# A nanobody against a Streptomyces DUF3846 protein

The surface this nanobody covers is a helix near the C-terminus of a DUF3846 domain-containing protein from Streptomyces, together with the short tail after it and a neighbouring strand. Every structure here is computed, and every gain, loss or tie is an estimate rather than a measurement.

Target sequence: MRIMTVTPTDVVYEVHSADATSLTTLQAECGGPVEAISLTADRVMWVHEDGKSLGQPFNRRATAALKAAGRAFPGDWIAGTAVITGRKGPETTSLTDEQLARTYQDLAIR

Starting nanobody: EVQLVESGGGLVQAGGSLRLSCVASGITLGSNANAWYRQPPGNERDWVATIFLSATVYADSVKGRFTVSRDNAKNTLYLQMNSLEPEDTATYYCWDFTADIWGQGTLVTVSS

This is the structural model for those sequences.
């Protein structure tokens, strides 16, 4: 299983484990209870559900990915660590190589 | 030091083809995502194509005409551009996600 973590300090890394898509892993990466934001039909961004009210820092790469997917309202932004996973219907899935290629592109500030 | 050097640009007629190369030094291509971007004259830099492992993804405007590839033995990224249109005129840049750098670019001019 493979997911991608994006920190507000511009660190991007893959998490490889048998339980990478589990709620426990998503919560550990984001630092608490999470909410889902659909990026596309097959990719989801997970963030701390209270990140802004907890004062978590601006995440420039995650915000860029939100905008690239066309999901941001004007002035929207992402606080704290974000995790990106695949999706198939209601199921949270591992990221494929193609989904990772698109995700790396979305995270680029270029 | 880490460097990306683009080459292969030039003047070409519409309908023609070019192959761009990007040679890396100081880093090893292929451990993360590599991409091509382009900057048309007087415009912002646009994403063209990304390769991660064997997976490739393309901007809609170049799908079916451009092919990104990588030769790990030569530490080189390629962009094969076919069926070129005047709208493809731009400076083309190679990019590496981990190093978060790109080169000085190579100019492609497509004449009608």
């Amino acid at each position: 299983m493979r997911i991608m973590t994006v920190t507000p300090t511009d660190v991007v890394y893959e998490v490889h484990s048998a339980d990478a898509t589990s709620l426990t892993t998503l919560q550990a990466e984001c630092g608490g209870p999470v909410e889902a934001i659909s990026l596309t039909a097959d990719r989801v961004m997970w963030v701390h559900e209270d990140g802004k009210s907890l004062g978590q820092p601006f995440n420039r790469r995650a915000t860029a990915a939100l905008k690239a997917a066309g999901r941001a309202f004007p002035g929207d932004w992402i606080a704290g660590t974000a995790v990106i996973t695949g999706r198939k219907g209601p199921e949270t899935t591992s990221l494929t190589d193609e989904q990772l290629a698109r995700t790396y592109q979305d995270l680029a500030i270029r | 030091e880490v460097q990306l050097v683009e080459s292969g640009g030039g003047l070409v007629q519409a309908g023609g083809s070019l192959r761009l190369s990007c040679v890396a030094s100081g880093i090893t291509l292929g451990s993360n995502a590599n991409a091509w971007y382009r900057q048309p004259p007087g415009n912002e830099r646009d994403w063209v194509a990304t390769i991660f492992l064997s997976a490739t993804v393309y901007a809609d405007s170049v799908k079916g005409r451009f092919t990104v590839s990588r030769d790990n033995a030569k530490n080189t990224l390629y962009l094969q551009m076919n069926s070129l249109e005047p709208e493809d005129t731009a400076t083309y840049y190679c990019w590496d996600f981990t190093a978060d750098i790109w080169g000085q670019g190579t100019l492609v001019t497509v004449s009608s």

Residues are numbered sequentially along each chain, not by an antibody scheme. All substitutions are in the nanobody, and each mutant is made from and compared with the running best.

## The CDR loops

Q: What does S54H+F97I, in CDR2 and CDR3, do to the starting design?

A: The mutant is a poorer predicted binder and is dropped. Originally, the binder's Ser54 grazes target Asp97, while its Phe97 rests against target Val12, Tyr104 and Leu107. The mutant cannot be placed reliably on the target. Losing the aromatic ring may cost hydrophobic contact, but this pair does not separate the two substitutions.

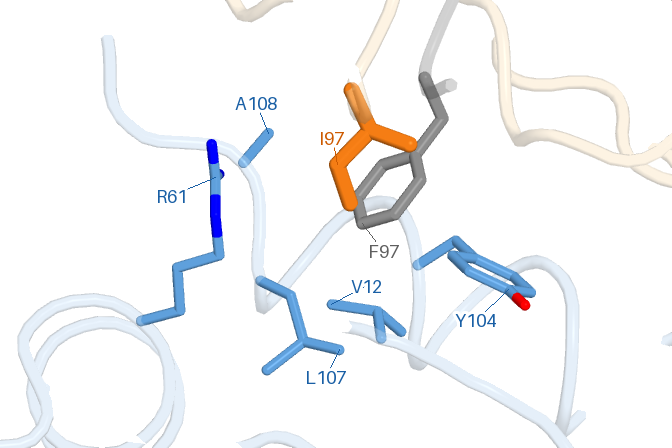
F97I near target Val12, Tyr104 and Leu107, with the old side chain gray, the new one orange and target residues blue. The close-ups each come from a single predicted structure, whose polar contacts are dashed; the text goes by what most predictions agree on, which may be fewer bonds.

Q: How does N32R, in CDR1, fare?

A: Predicted binding is stronger, and this mutant becomes the running best. Arginine is longer than asparagine and positively charged, but neither holds a steady contact with the target in these models, so the contacts leave the gain unexplained.

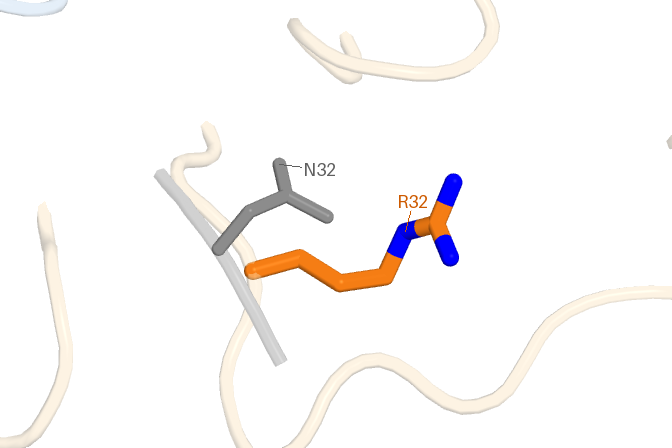
N32R, with no target residue close enough to be drawn.

## CDR2 along the helix

Q: What follows from L53G?

A: It is predicted to impair binding and is not kept. The binder's Leu53 lies against target Asp97 at the start of the helix, a contact glycine does not maintain. Framework Tyr37 also loses target Arg110. The binder's Arg32 gains a hydrogen bond to the backbone of target Val12 and contact with target Tyr104, apparently too little to compensate.

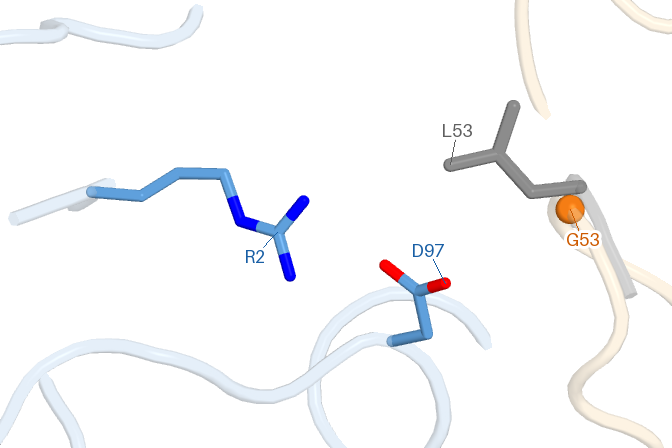
L53G beside target Arg2 and Asp97.

Q: And T56G, further along the same loop?

A: This mutant is more likely to bind, by the model, and takes over as the running best. Neither residue at position 56 touches the target steadily. Elsewhere, the binder's Arg32 gains a hydrogen bond to the target's Val12 backbone and leans on Tyr104, while binder Thr50 settles against target Gln105. Glycine permits backbone angles that threonine disfavors, which may help the loop seat itself.

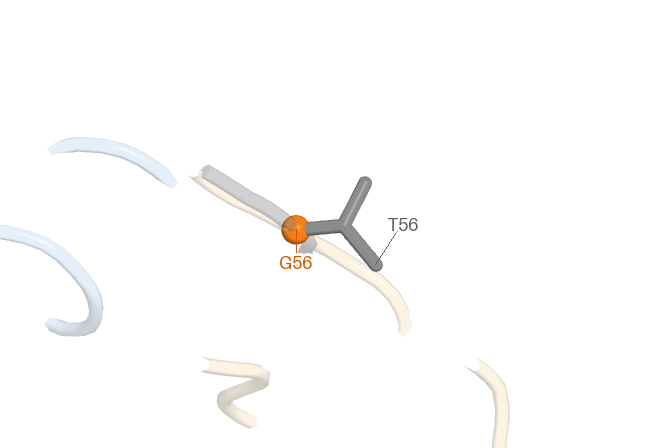
T56G, with no target residue within drawing range.

Q: What is the effect of removing a hydroxyl with Y58F?

A: Predicted binding is about the same, so Tyr58 stays. Both rings only brush target Arg102, suggesting that the hydroxyl contributes little at this edge.

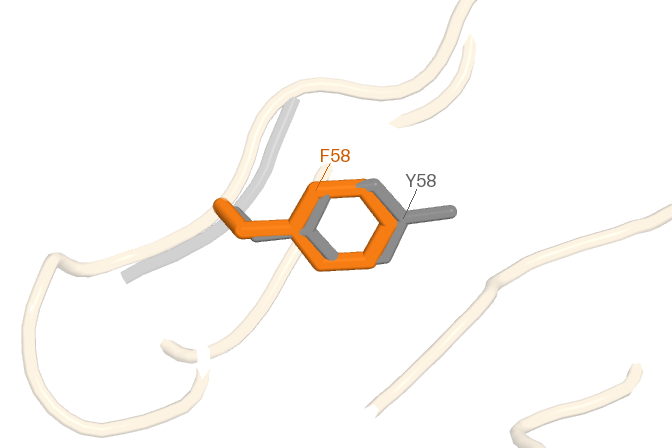
Y58F, with no target residue near enough to show.

Q: What about removing a methyl group with T50S?

A: The mutant is inferior by the score, and Thr50 is retained. Threonine both hydrogen-bonds to target Gln105 and fits against it. Serine keeps the bond but loses the close fit, although binder Val57 picks up target Glu98. The methyl group probably fills useful space beside the hydrogen bond.

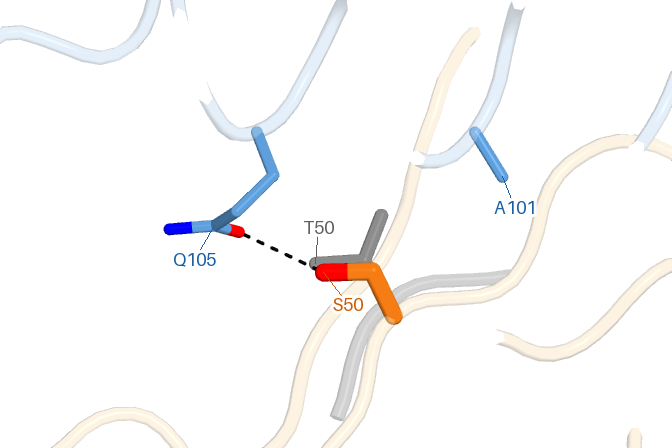
T50S next to target Ala101 and Gln105.

## The helix face and the neighbouring strand

Q: What happens when R32N restores the original CDR1 residue?

A: Predicted binding weakens, so Arg32 remains. Asparagine still touches target Tyr104, but the hydrogen bond to the backbone of target Val12 disappears. Arginine's length likely lets it lie along the ring while reaching the strand.

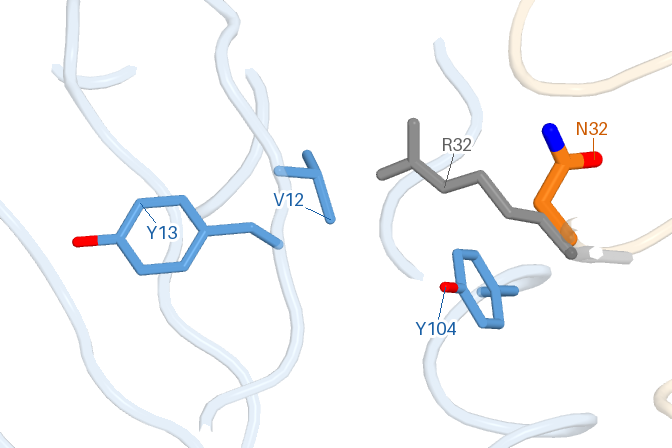
R32N near target Val12, Tyr13 and Tyr104.

Q: How does A55R, in CDR2, compare with the running best?

A: It is far less likely to bind, by the model, and is discarded. The binder's Ala55 sits against target Asp97 and Glu98. Although a positive charge might seem to suit these acids, the arginine mutant has no dependable pose. A plausible reading is that the loop lies too close to the helix for so long a side chain.

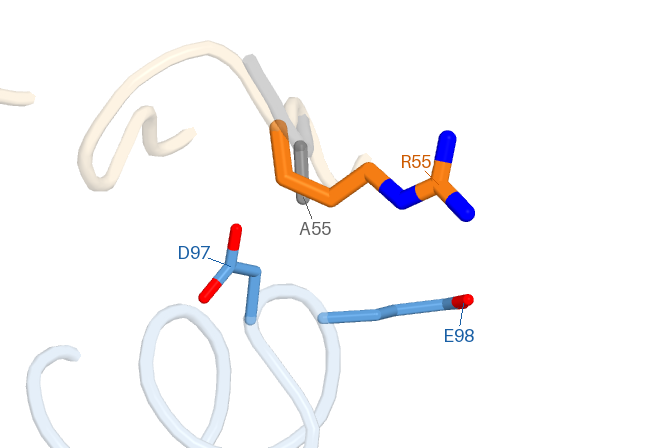
A55R beside target Asp97 and Glu98.

Q: What comes of A33L+W95F, in CDR1 and CDR3?

A: The result is a much poorer predicted binder, and neither substitution is kept. Leu33 touches target Tyr104 as alanine does, but Phe95 lacks tryptophan's contact with target Ala108. The binder's Arg32 loses target Val12 and Tyr104, and its Phe97 trades Val12 for Ala108. Binder Tyr58 gains a backbone hydrogen bond with target Arg102. The nanobody seems to shift away from the strand, though either substitution could be responsible.

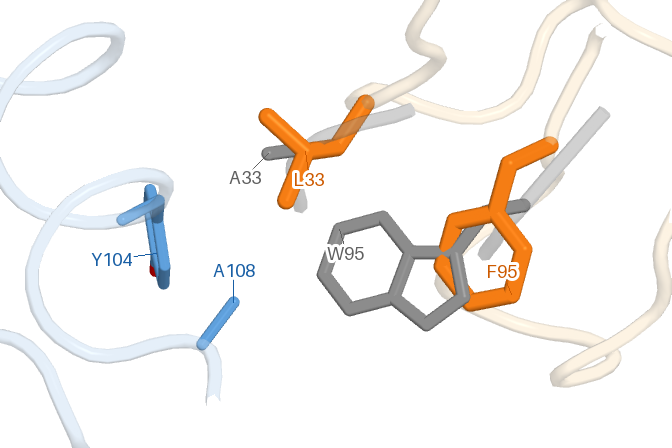
A33L+W95F with target Tyr104 and Ala108.

Q: What does S31G do in CDR1?

A: It leaves predicted binding essentially unchanged and is not carried forward. Neither serine nor glycine holds a contact with the target, so there appears to be little to gain or lose.

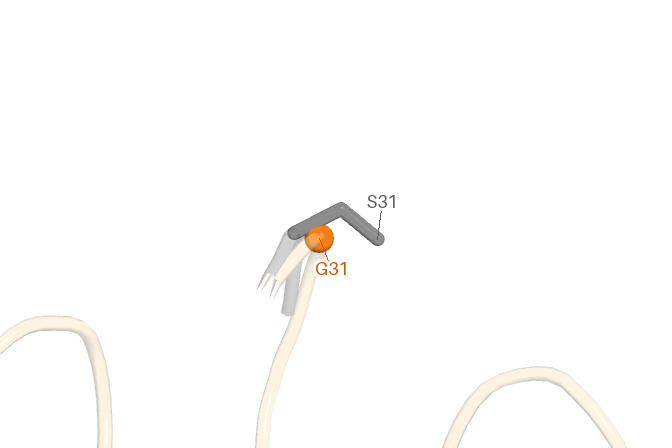
S31G, with no target residue close enough to appear.

Q: How does A35L, at the end of CDR1, turn out?

A: Predicted binding is weaker, and Ala35 stays. Alanine only skims target Gln105, whereas leucine presses against it. Binder Thr50 gains contact with target Ala101, and binder Phe97 with target Ala108. However, the binder's Tyr37, Trp47 and Thr50 all lose their hydrogen bonds to Gln105. The nonpolar bulk probably crowds the glutamine away from its polar partners.

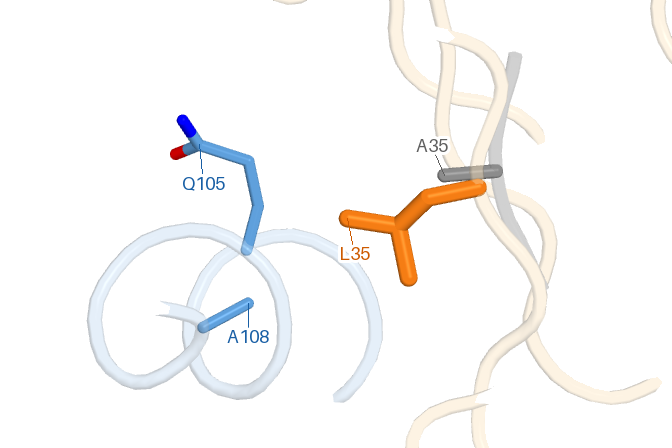
A35L near target Gln105 and Ala108.

Q: What does an aromatic residue bring in R32Y?

A: The mutant is far inferior by the score and is set aside. Arginine's hydrogen bond to the target's Val12 backbone and its contact with Tyr104 both vanish, and tyrosine forms nothing steady in their place. A rigid ring may be unable to follow the path of arginine's flexible chain.

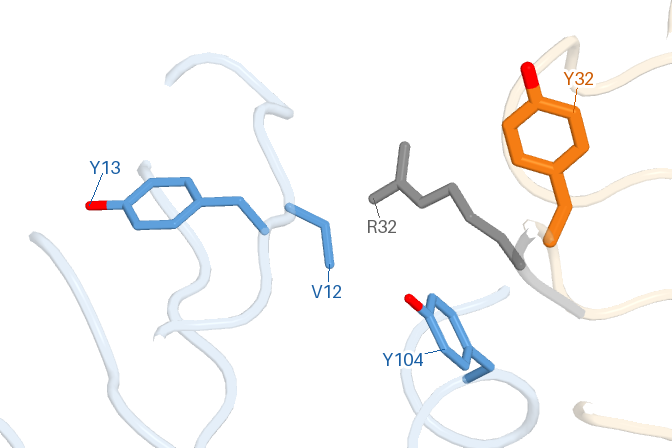
R32Y near target Val12, Tyr13 and Tyr104.

Q: What does F97I do on its own?

A: Predicted binding is much weaker, so the binder keeps Phe97. Its ring spans target Val12, Tyr104 and Leu107, whereas isoleucine retains only Tyr104. Hydrophobicity alone seems insufficient, since the shorter, branched side chain does not bridge helix and strand. This substitution could also account for the loss with S54H+F97I, though S54H is never tested alone.

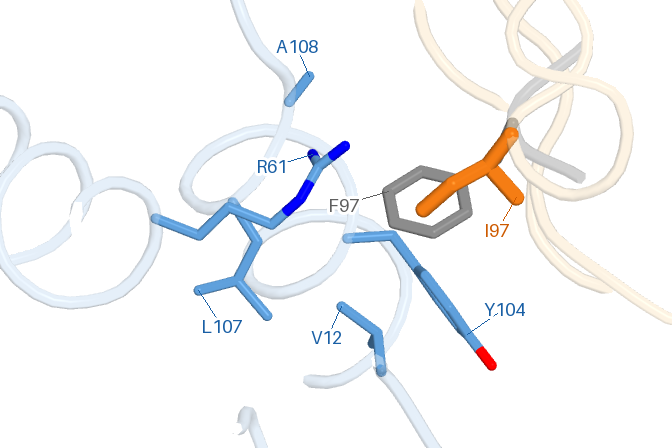
F97I among target Val12, Arg61, Tyr104, Leu107 and Ala108.

Q: And A33L on its own?

A: It is predicted to impair binding severely and is dropped. The binder's Ala33 rests on target Tyr104, and with leucine the complex has no reliable pose. Leu33 does touch that ring in A33L+W95F, but both mutants fare badly, suggesting that the extra bulk fits only at the expense of the surrounding interface.

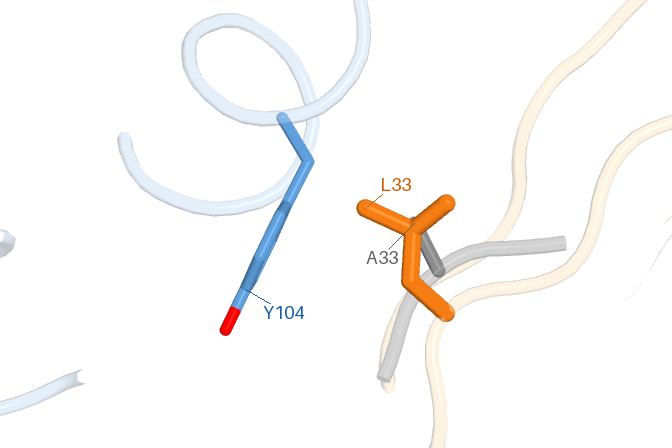
A33L beside target Tyr104.

Q: What is the outcome of A33M+T50Y, in CDR1 and CDR2?

A: This is a far poorer predicted binder, and the running best stands. Before the change, binder Ala33 meets target Tyr104, and binder Thr50 touches and hydrogen-bonds to target Gln105. Afterwards, the model finds no convincing placement. Both replacements are larger and may crowd the helix, but their separate effects are unknown.

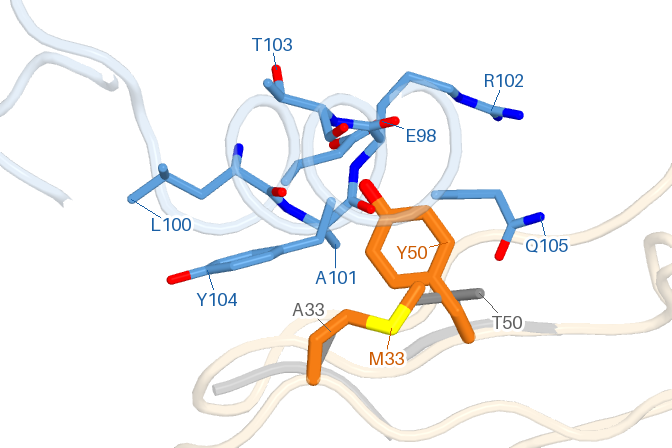
A33M+T50Y laid onto the earlier design's pose, with target residues including Ala101, Tyr104 and Gln105.

## The edges of the interface

Q: How does L53G+D100N, in CDR2 and CDR3, compare?

A: Predicted binding is stronger, and both substitutions enter the running best. The binder's Asp100 forms salt bridges with target Arg61 and Arg110 in the starting design, but by this stage has no steady contact. Neutral Asn100 hydrogen-bonds to the backbone of target Ile109 in the tail. Gly53 only grazes target Asp97, where leucine makes fuller contact.

Because L53G alone is unfavorable, the new hydrogen bond is a tempting explanation. That comparison predates T56G, however, and D100N is never tested alone, so the gain belongs to the pair.

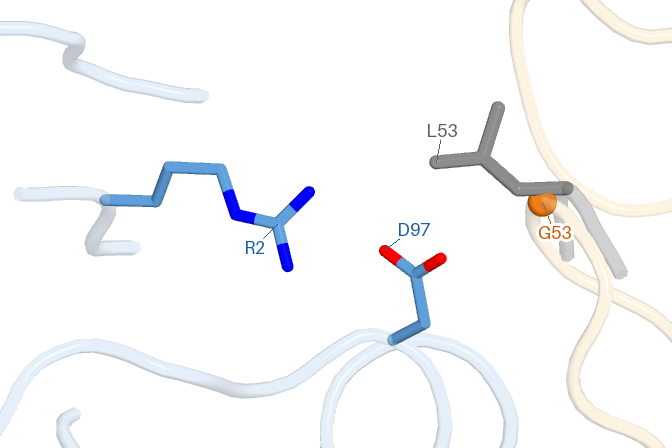
L53G near target Arg2 and Asp97.

Q: What results from R32S+Y58I, in CDR1 and CDR2?

A: The mutant is less likely to bind, by the model, and is not adopted. Ser32 keeps contact with target Tyr104 but lacks arginine's hydrogen bond to the Val12 backbone. Ile58 loses tyrosine's light touch on target Arg102. The missing bond echoes R32N, although either substitution may contribute.

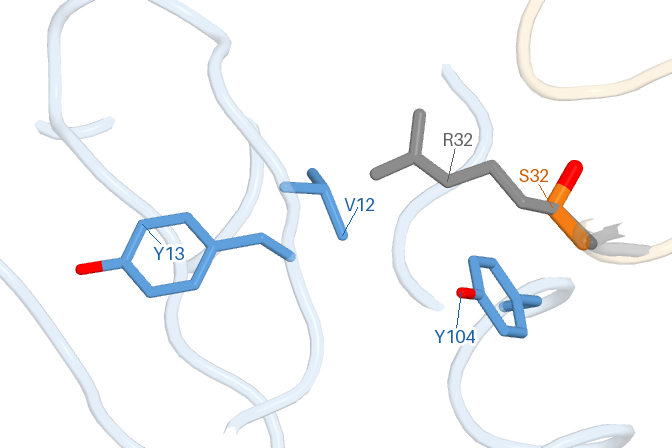
R32S near target Val12, Tyr13 and Tyr104.

## The whole interface

The best design overall carries N32R+L53G+T56G+D100N. It is a far better predicted binder than the starting nanobody, and its interface is modelled with confidence.

Final nanobody: EVQLVESGGGLVQAGGSLRLSCVASGITLGSRANAWYRQPPGNERDWVATIFGSAGVYADSVKGRFTVSRDNAKNTLYLQMNSLEPEDTATYYCWDFTANIWGQGTLVTVSS

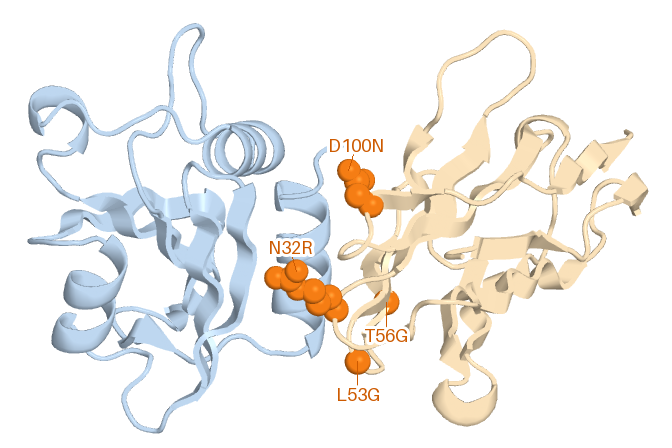
The final complex, with the target pale blue, the binder pale orange and the side chains that differ from the start as orange spheres.

Q: What does this target want from a binder?

A: The predictions favor a close fit around the target's Tyr104 and Gln105. Around Tyr104, they favor a small Ala33, an aromatic Phe97 that also reaches target Val12, and a long Arg32 that can hydrogen-bond to the Val12 backbone. Around Gln105, they favor hydrogen bonds from the binder's Tyr37, Trp47 and Thr50, with threonine's methyl group retained and a small Ala35 leaving room.

Toward the start of the helix, the predictions prefer a compact Ala55 against target Asp97 and Glu98, and a flexible Gly56 beside it. Binder Phe52 and Val57 also cover the helix, though neither is varied. At the tail, the binder's Trp95 meets target Ala108, its Trp102 meets Arg110, and its Asn100 bonds to the Ile109 backbone. Asn100 and Gly53 are supported only as a pair.

The modelled outcomes argue against leucine at binder positions 33 and 35, arginine at 55, serine at 50, isoleucine at 97, and asparagine or tyrosine at 32. Positions 31 and 58 tolerate the conservative changes tried. Overall, the predictions favor small side chains where the binder lies tight against the helix, and long or aromatic ones where it must reach across to the strand.